Designing a nanobody against thioredoxin

A tryptophan sits in a surface loop of thioredoxin, right beside the pair of cysteines that this protein family uses to reduce disulfide bonds. Its broad indole ring is the landmark of the site that our nanobody is modelled against. Every structure and every effect on binding described here is computed, and none is measured.

The thioredoxin target: MTKYIKDINDTSFDKDVLKSKLPVLVDFWAGWCVPCKTVSIILDEISKKYINKIKIVKINVDLNKIVPEKFNIRGIPTLILFKNGKNIAQKVGSLTKNELISFIDNNI

The starting nanobody: EVQLVESGGGLVQPGGSLTLSCAASGFTISTYTLAWYRQAPGKKRELVAGIDRSGGTRYMDSVKGRFTISRDNAKNSVYLQMNSLRAEDTAVYYCAAFNYGDISLKYWGQGTLVTVSS

In silico complex, binder last:
Amino acid sequence: MTKYIKDINDTSFDKDVLKSKLPVLVDFWAGWCVPCKTVSIILDEISKKYINKIKIVKINVDLNKIVPEKFNIRGIPTLILFKNGKNIAQKVGSLTKNELISFIDNNI
Amino acid sequence: EVQLVESGGGLVQPGGSLTLSCAASGFTISTYTLAWYRQAPGKKRELVAGIDRSGGTRYMDSVKGRFTISRDNAKNSVYLQMNSLRAEDTAVYYCAAFNYGDISLKYWGQGTLVTVSS
């Protein structure tokens, strides 16, 4: 995990995501999830590009049950972009680096 | 009844090899990610290896090059080939099945003990 991507949990989600002044990209993942690792690597690669533009956080769905249930997360990896406390875009499944960049750029 | 049943554990000398097997019943593994976890006394359960439905694999760093996970959908089974075993590999090994499409679908086996000792 790079220093630009924070692991969060059910108790910190409100502060770190919903009350954030920057848009927040949330990665829902699990350790057993092979395509989740691919997304995590891509997020590490692009994180510097988005310093001061978005906040990138990850939440493990095996260790945290409240937030995934609240947002009805069924499939992983799932990326949700939050802006002003609202889910403004969501992508379920793996994606390429270019698709991830487009997902972010088209919605911020 | 859904079950995952591990077998193949036992006592082995350092440098030796074991093959763990996990047979699934009550569901078909074809759409699941299969994984092996292990837990040594006093430690957290940790992911050892995983294999998705397309055959993509991942391994914890300490077992890369020594362990191989495989699946046989026709036999409804998943395997862990463990080579070059070390004392630190001693643990109870658990088979698990997960579904990317619905994270509430998960199953665990009861575990099989692997002891690596002279």

Residues are numbered sequentially along each chain, without an antibody numbering scheme. In the starting model, the nanobody's CDR3 loop sets Phe98, Tyr100 and Ile103 against target Trp32, and the latter two form backbone hydrogen bonds with target Ile76 and Arg74, respectively. Framework residue Leu47 rests on target Gly31 and Trp32, while Asp52 and Arg58 of CDR2 meet target Val34. Each mutant is made from and compared with the parent sequence, meaning the best design so far.

The first mutant is F98E, which puts a glutamate in place of the CDR3 phenylalanine lying against target Trp32. The calculation strongly disfavors it and finds no reliable docking arrangement. A carboxylate is costly to take out of water and is probably a poor substitute for a ring beside the indole.

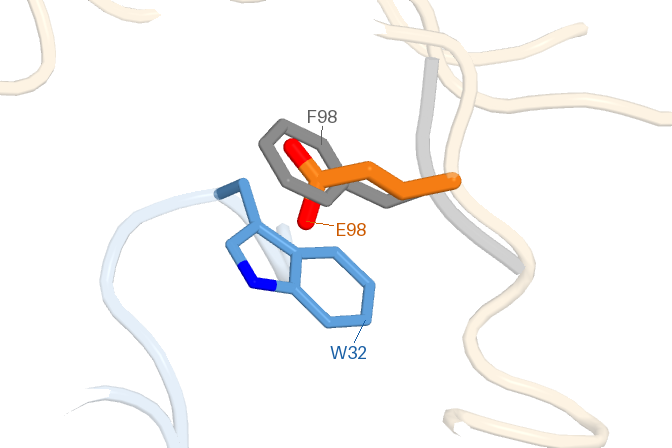
F98E beside target Trp32, with the old side chain in gray, the new one in orange and the target in blue. Only one of the repeated predictions is pictured each time, with dashes for its possible hydrogen bonds; only those that persist from model to model count as bonds in the text.

T33Y enlarges a CDR1 threonine that only grazes target Trp32. The substitution is predicted to be neutral and is not kept. The tyrosine does lean on Trp32, and binder Gly101 gains a backbone hydrogen bond with target Gly75. However, binder Ile103 loses its packing with Trp32, as does binder Arg58 with target Val34 and Lys37, so the changes may cancel.

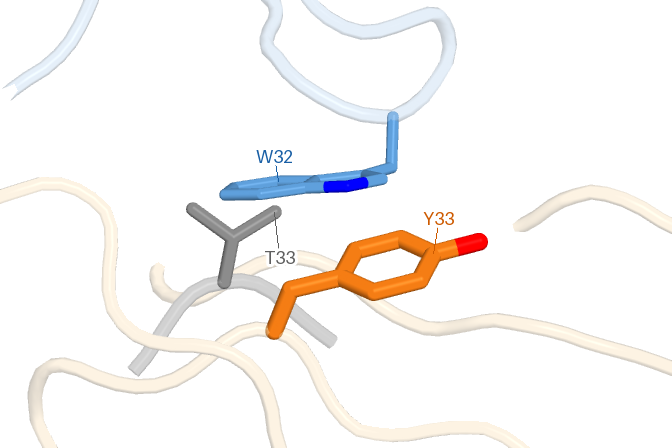
T33Y with target Trp32.

Ile103 of CDR3 nestles among target Trp32, Val61, Arg74 and Ile76, and I103W replaces it with tryptophan. This mutant comes out behind in the prediction. Its placement is too uncertain to read contacts from, but the rigid indole may be too bulky for the space.

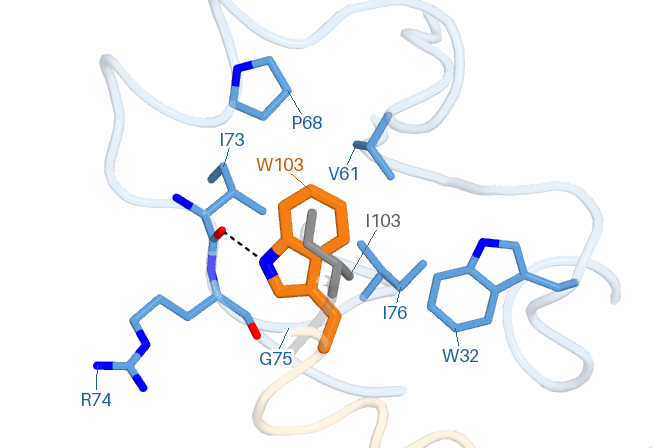
I103W among target Trp32, Val61, Pro68 and Ile73 through Ile76.

I103N exchanges the same isoleucine for asparagine, which is similar in size but polar. The predicted loss is large, and again no dependable complex emerges. Size alone seems insufficient, since an amide would likely find few hydrogen-bonding partners among these mostly nonpolar neighbors.

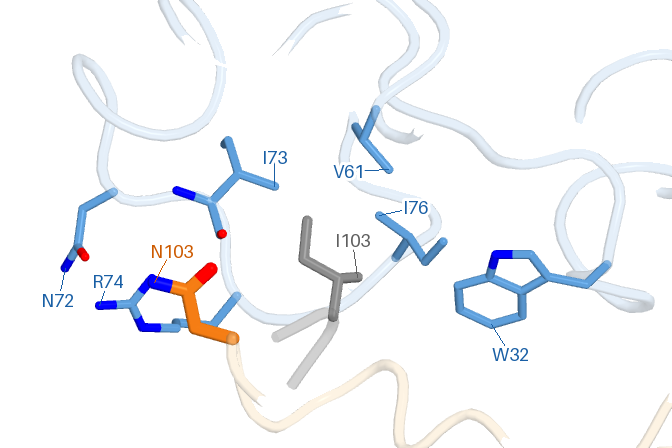
I103N overlaid on the parent's pose, near target Trp32, Val61, Arg74 and Ile76.

F98H returns to the phenylalanine on target Trp32 and makes it a histidine. It is strongly favored by the calculation and becomes the parent sequence. His98 still lies against Trp32 and now also forms a hydrogen bond with it. The likely advantage is that imidazole remains a compact, flat ring while adding nitrogens capable of a polar interaction.

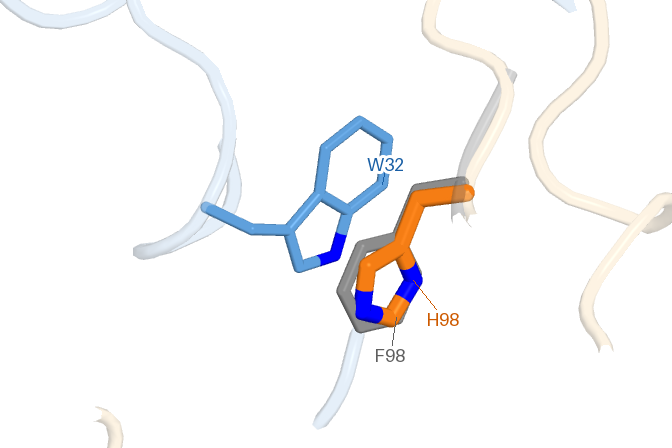
F98H next to target Trp32.

H98W trades that histidine, with its packing and hydrogen bond to target Trp32, for a double ring. Predicted affinity is far lower, and the model cannot place the nanobody with confidence. Being aromatic is apparently not enough at position 98, where tryptophan may need more room than is available.

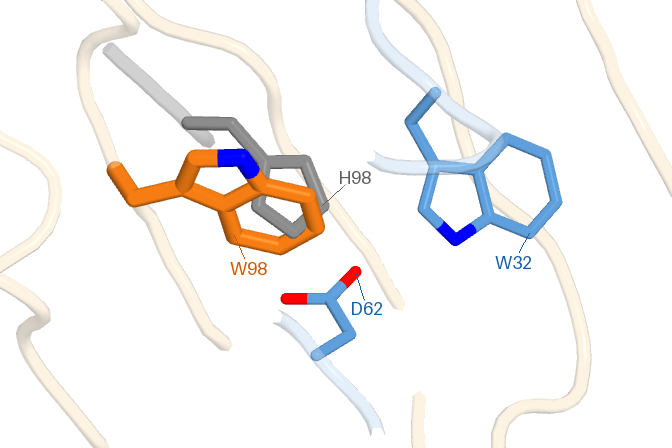
H98W with target Trp32 and Asp62.

In CDR2, R58I replaces an arginine that touches target Val34 and donates a hydrogen bond to the backbone of target Gly31. The result is a predicted gain, and Ile58 joins His98 in the parent sequence. The hydrogen bond is gone, but the isoleucine contacts both Trp32 and Val34. A branched hydrocarbon plausibly suits this nonpolar patch, and it also avoids putting a positive charge near target Lys37.

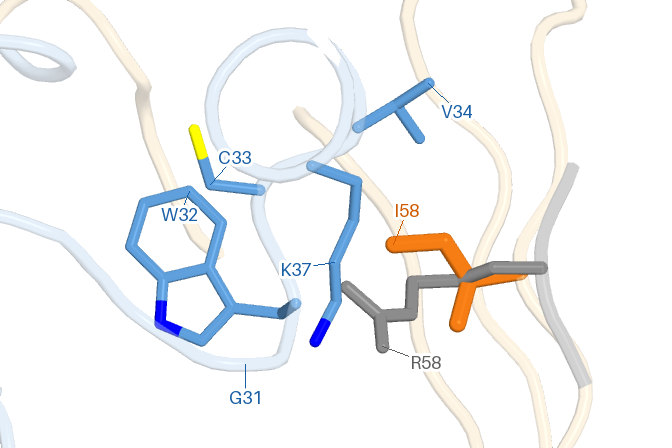
R58I alongside target Gly31, Trp32, Cys33, Val34 and Lys37.

H98I brings isoleucine to CDR3, in place of the histidine bonded to target Trp32. It comes out far behind in the prediction, with no trustworthy bound structure. Isoleucine has neither a flat face nor a hydrogen-bonding side chain, which suggests that position 98 needs something more specific than hydrophobicity.

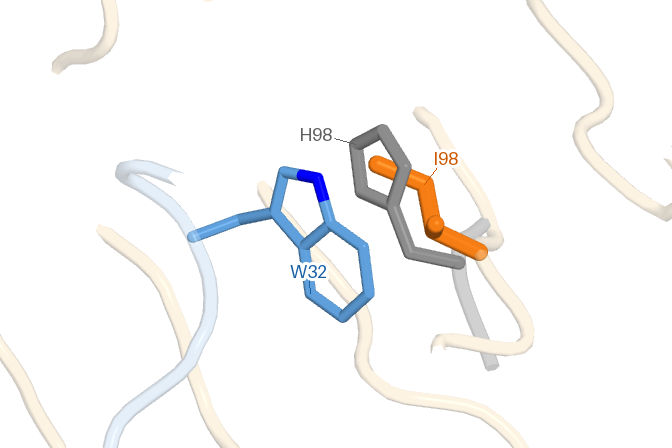
H98I overlaid on the parent's pose, beside target Trp32.

I58N puts an amide where the binder's isoleucine covers target Trp32 and Val34. It is predicted to be deleterious, so Ile58 stays. Asn58 forms hydrogen bonds with target Lys37 and the Gly31 backbone. Elsewhere, binder Tyr37 bonds to target Asp62 and binder Ile103 reaches target Ile73. These additions apparently fail to repay the lost nonpolar contact, perhaps because surface hydrogen bonds mostly replace ones already made with water.

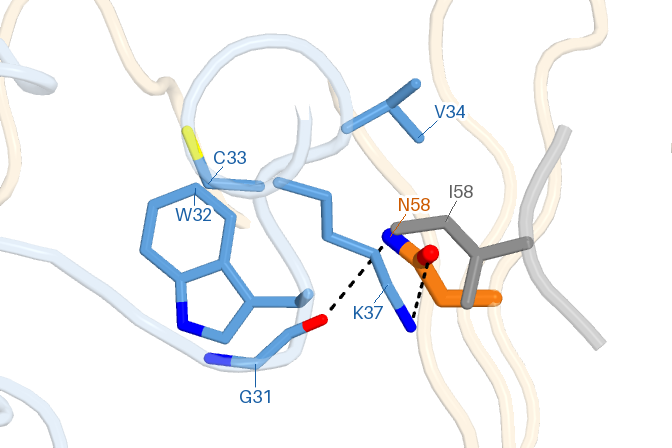
I58N with target Gly31 through Val34 and Lys37.

H98V+Y100E changes two CDR3 residues at once. His98 engages target Trp32, while Tyr100 lies across target Trp32, Cys33 and Pro35 and forms hydrogen bonds with the backbones of target Val34 and Ile76. The pair is disfavored by the calculation. Val98 still meets Trp32 but without a hydrogen bond, and Glu100 gives up the tyrosine's contacts to merely brush target Gly75. Binder Tyr37 gains a bond to target Asp62, and binder Lys106 no longer sits close to target Lys65. Losing the rings probably outweighs those changes, though the cost cannot be divided between the substitutions.

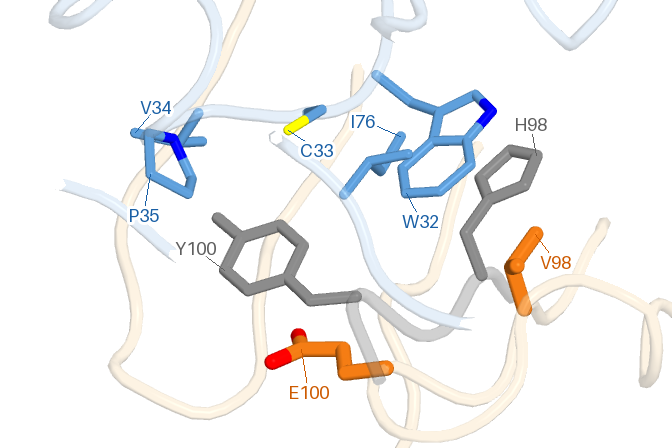
H98V+Y100E with target Trp32 through Pro35 and Ile76.

D102L+K106R also alters CDR3, where Asp102 makes a salt bridge with target Arg74 and Lys106 lies near the similarly charged target Lys65. A large predicted loss follows. Leu102 hardly reaches Arg74, while Arg106 forms a salt bridge with target Asp62 but remains near Lys65. Binder Ile58 also slips off Trp32. Removing the charged partner of Arg74 is a plausible cause, but neither substitution is tested alone.

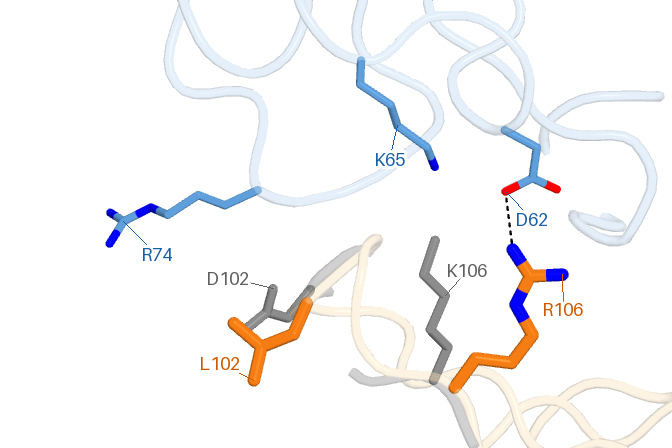
D102L+K106R with target Asp62, Lys65 and Arg74.

N99L makes a leucine of the CDR3 asparagine between His98 and Tyr100, which has only glancing contact with target Trp32. Predicted affinity is essentially unchanged, and the parent sequence stands. The leucine is just as peripheral, so its extra hydrophobic surface probably goes unused.

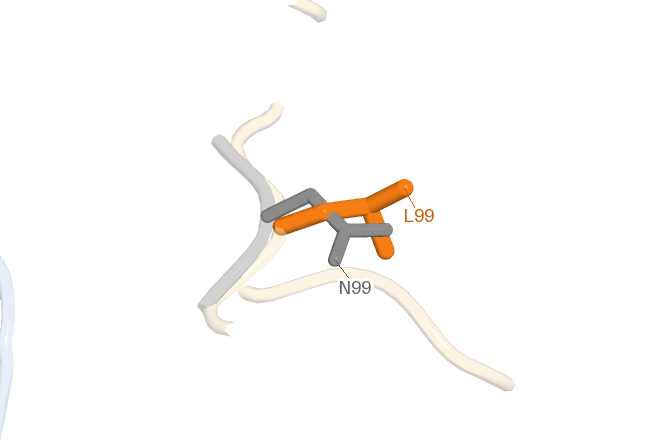
N99L in the nanobody's CDR3.

N99V gives that same asparagine, at the fringe of target Trp32, a shorter, branched replacement. The prediction puts it level with the parent sequence, which keeps Asn99. Valine also scarcely meets Trp32, suggesting that this side chain matters little despite its closely engaged neighbors.

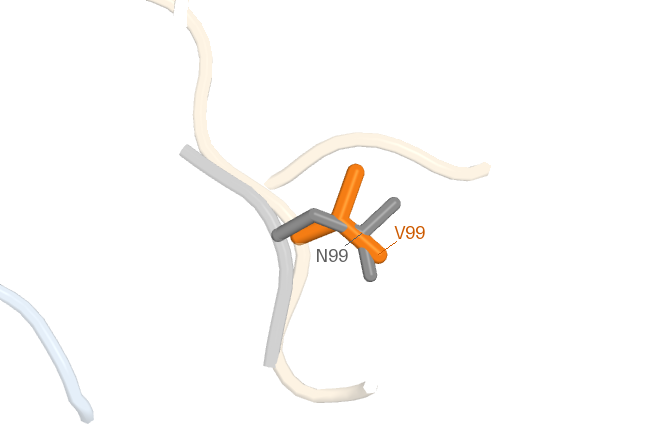
N99V in the nanobody's CDR3.

T57F introduces an aromatic ring at a CDR2 threonine that skims target Val34. The calculation shows no real preference, and the threonine is retained. Phe57 makes no more than marginal contact with Val34, so the added bulk seems to contribute little to the interface.

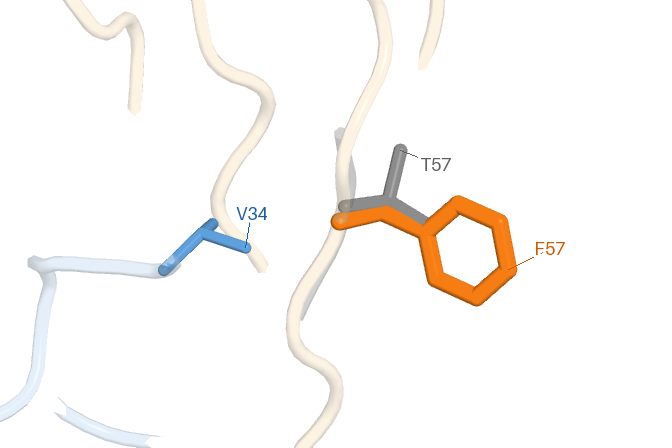
T57F near target Val34.

R53E+G101R reverses the charge of a CDR2 arginine with no lasting target contact and adds an arginine at a CDR3 glycine that lightly touches target Arg74 and Gly75. This mutant comes out ahead in the prediction, and both substitutions enter the parent sequence. Glu53 still has no steady partner, and Arg101 touches the same residues just as lightly. The contacts do not explain the gain, and neither substitution can be credited alone.

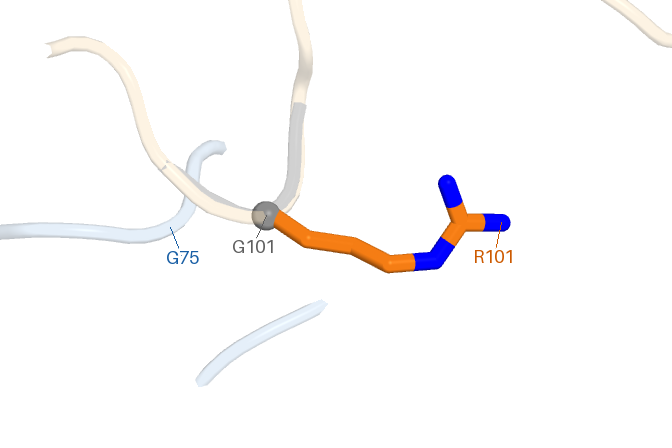
G101R beside target Gly75.

I103D places a carboxylate where the binder's isoleucine fits against target Trp32, Val61, Arg74 and Ile76. It is predicted to be strongly deleterious. The backbone hydrogen bond with Arg74 survives, but the side-chain packing disappears, Asp103 lies near the negative charge of target Asp62, and binder Ile58 loses its contact with Trp32. Repulsion likely compounds the cost of putting a polar group in a hydrophobic spot.

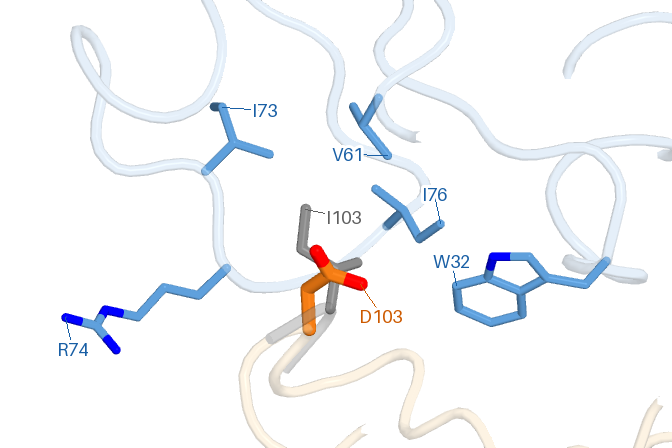
I103D among target Trp32, Val61, Ile73, Arg74 and Ile76.

The best design overall carries R53E+R58I+F98H+G101R. It comes out far ahead of the starting nanobody in the prediction, and its interface is modelled with confidence.

The final nanobody: EVQLVESGGGLVQPGGSLTLSCAASGFTISTYTLAWYRQAPGKKRELVAGIDESGGTIYMDSVKGRFTISRDNAKNSVYLQMNSLRAEDTAVYYCAAHNYRDISLKYWGQGTLVTVSS

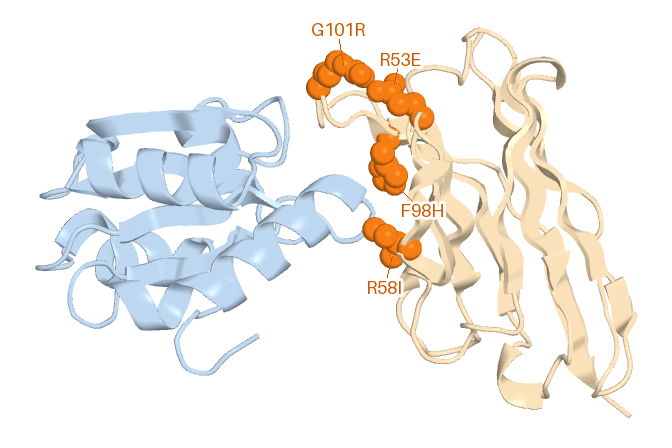
The final complex, with thioredoxin in pale blue, the nanobody in pale orange and the substituted side chains as orange spheres.

The predictions favor a binder that surrounds target Trp32 with side chains of well-matched shape. At binder position 98 they prefer a compact ring, histidine above phenylalanine, although the histidine's hydrogen bond is absent from the final model and may not be the whole explanation. At position 58 they prefer isoleucine, which covers target Trp32 and Val34, to arginine or asparagine. At position 103 they again prefer isoleucine, a medium-sized hydrophobic residue that fits against target Trp32, Val61, Arg74 and Ile76.

Around that core, the favored design keeps binder Leu47 on target Gly31 and Trp32, binder Tyr100 on target Trp32 and Pro35, and binder Asp102 paired with target Arg74, along with CDR3 backbone hydrogen bonds to Arg74 and Ile76. The evidence here is softer, since Leu47 is never varied and the other two change only in double mutants. Binder Glu53 and Arg101 are favored as a pair for unclear reasons, while the substitutions tried at positions 33, 57 and 99 make little difference. The calculations argue against an acidic residue or a tryptophan at 98 or 103, a branched aliphatic residue at 98, an amide at 103, and giving up nonpolar packing at 58 in exchange for hydrogen bonds.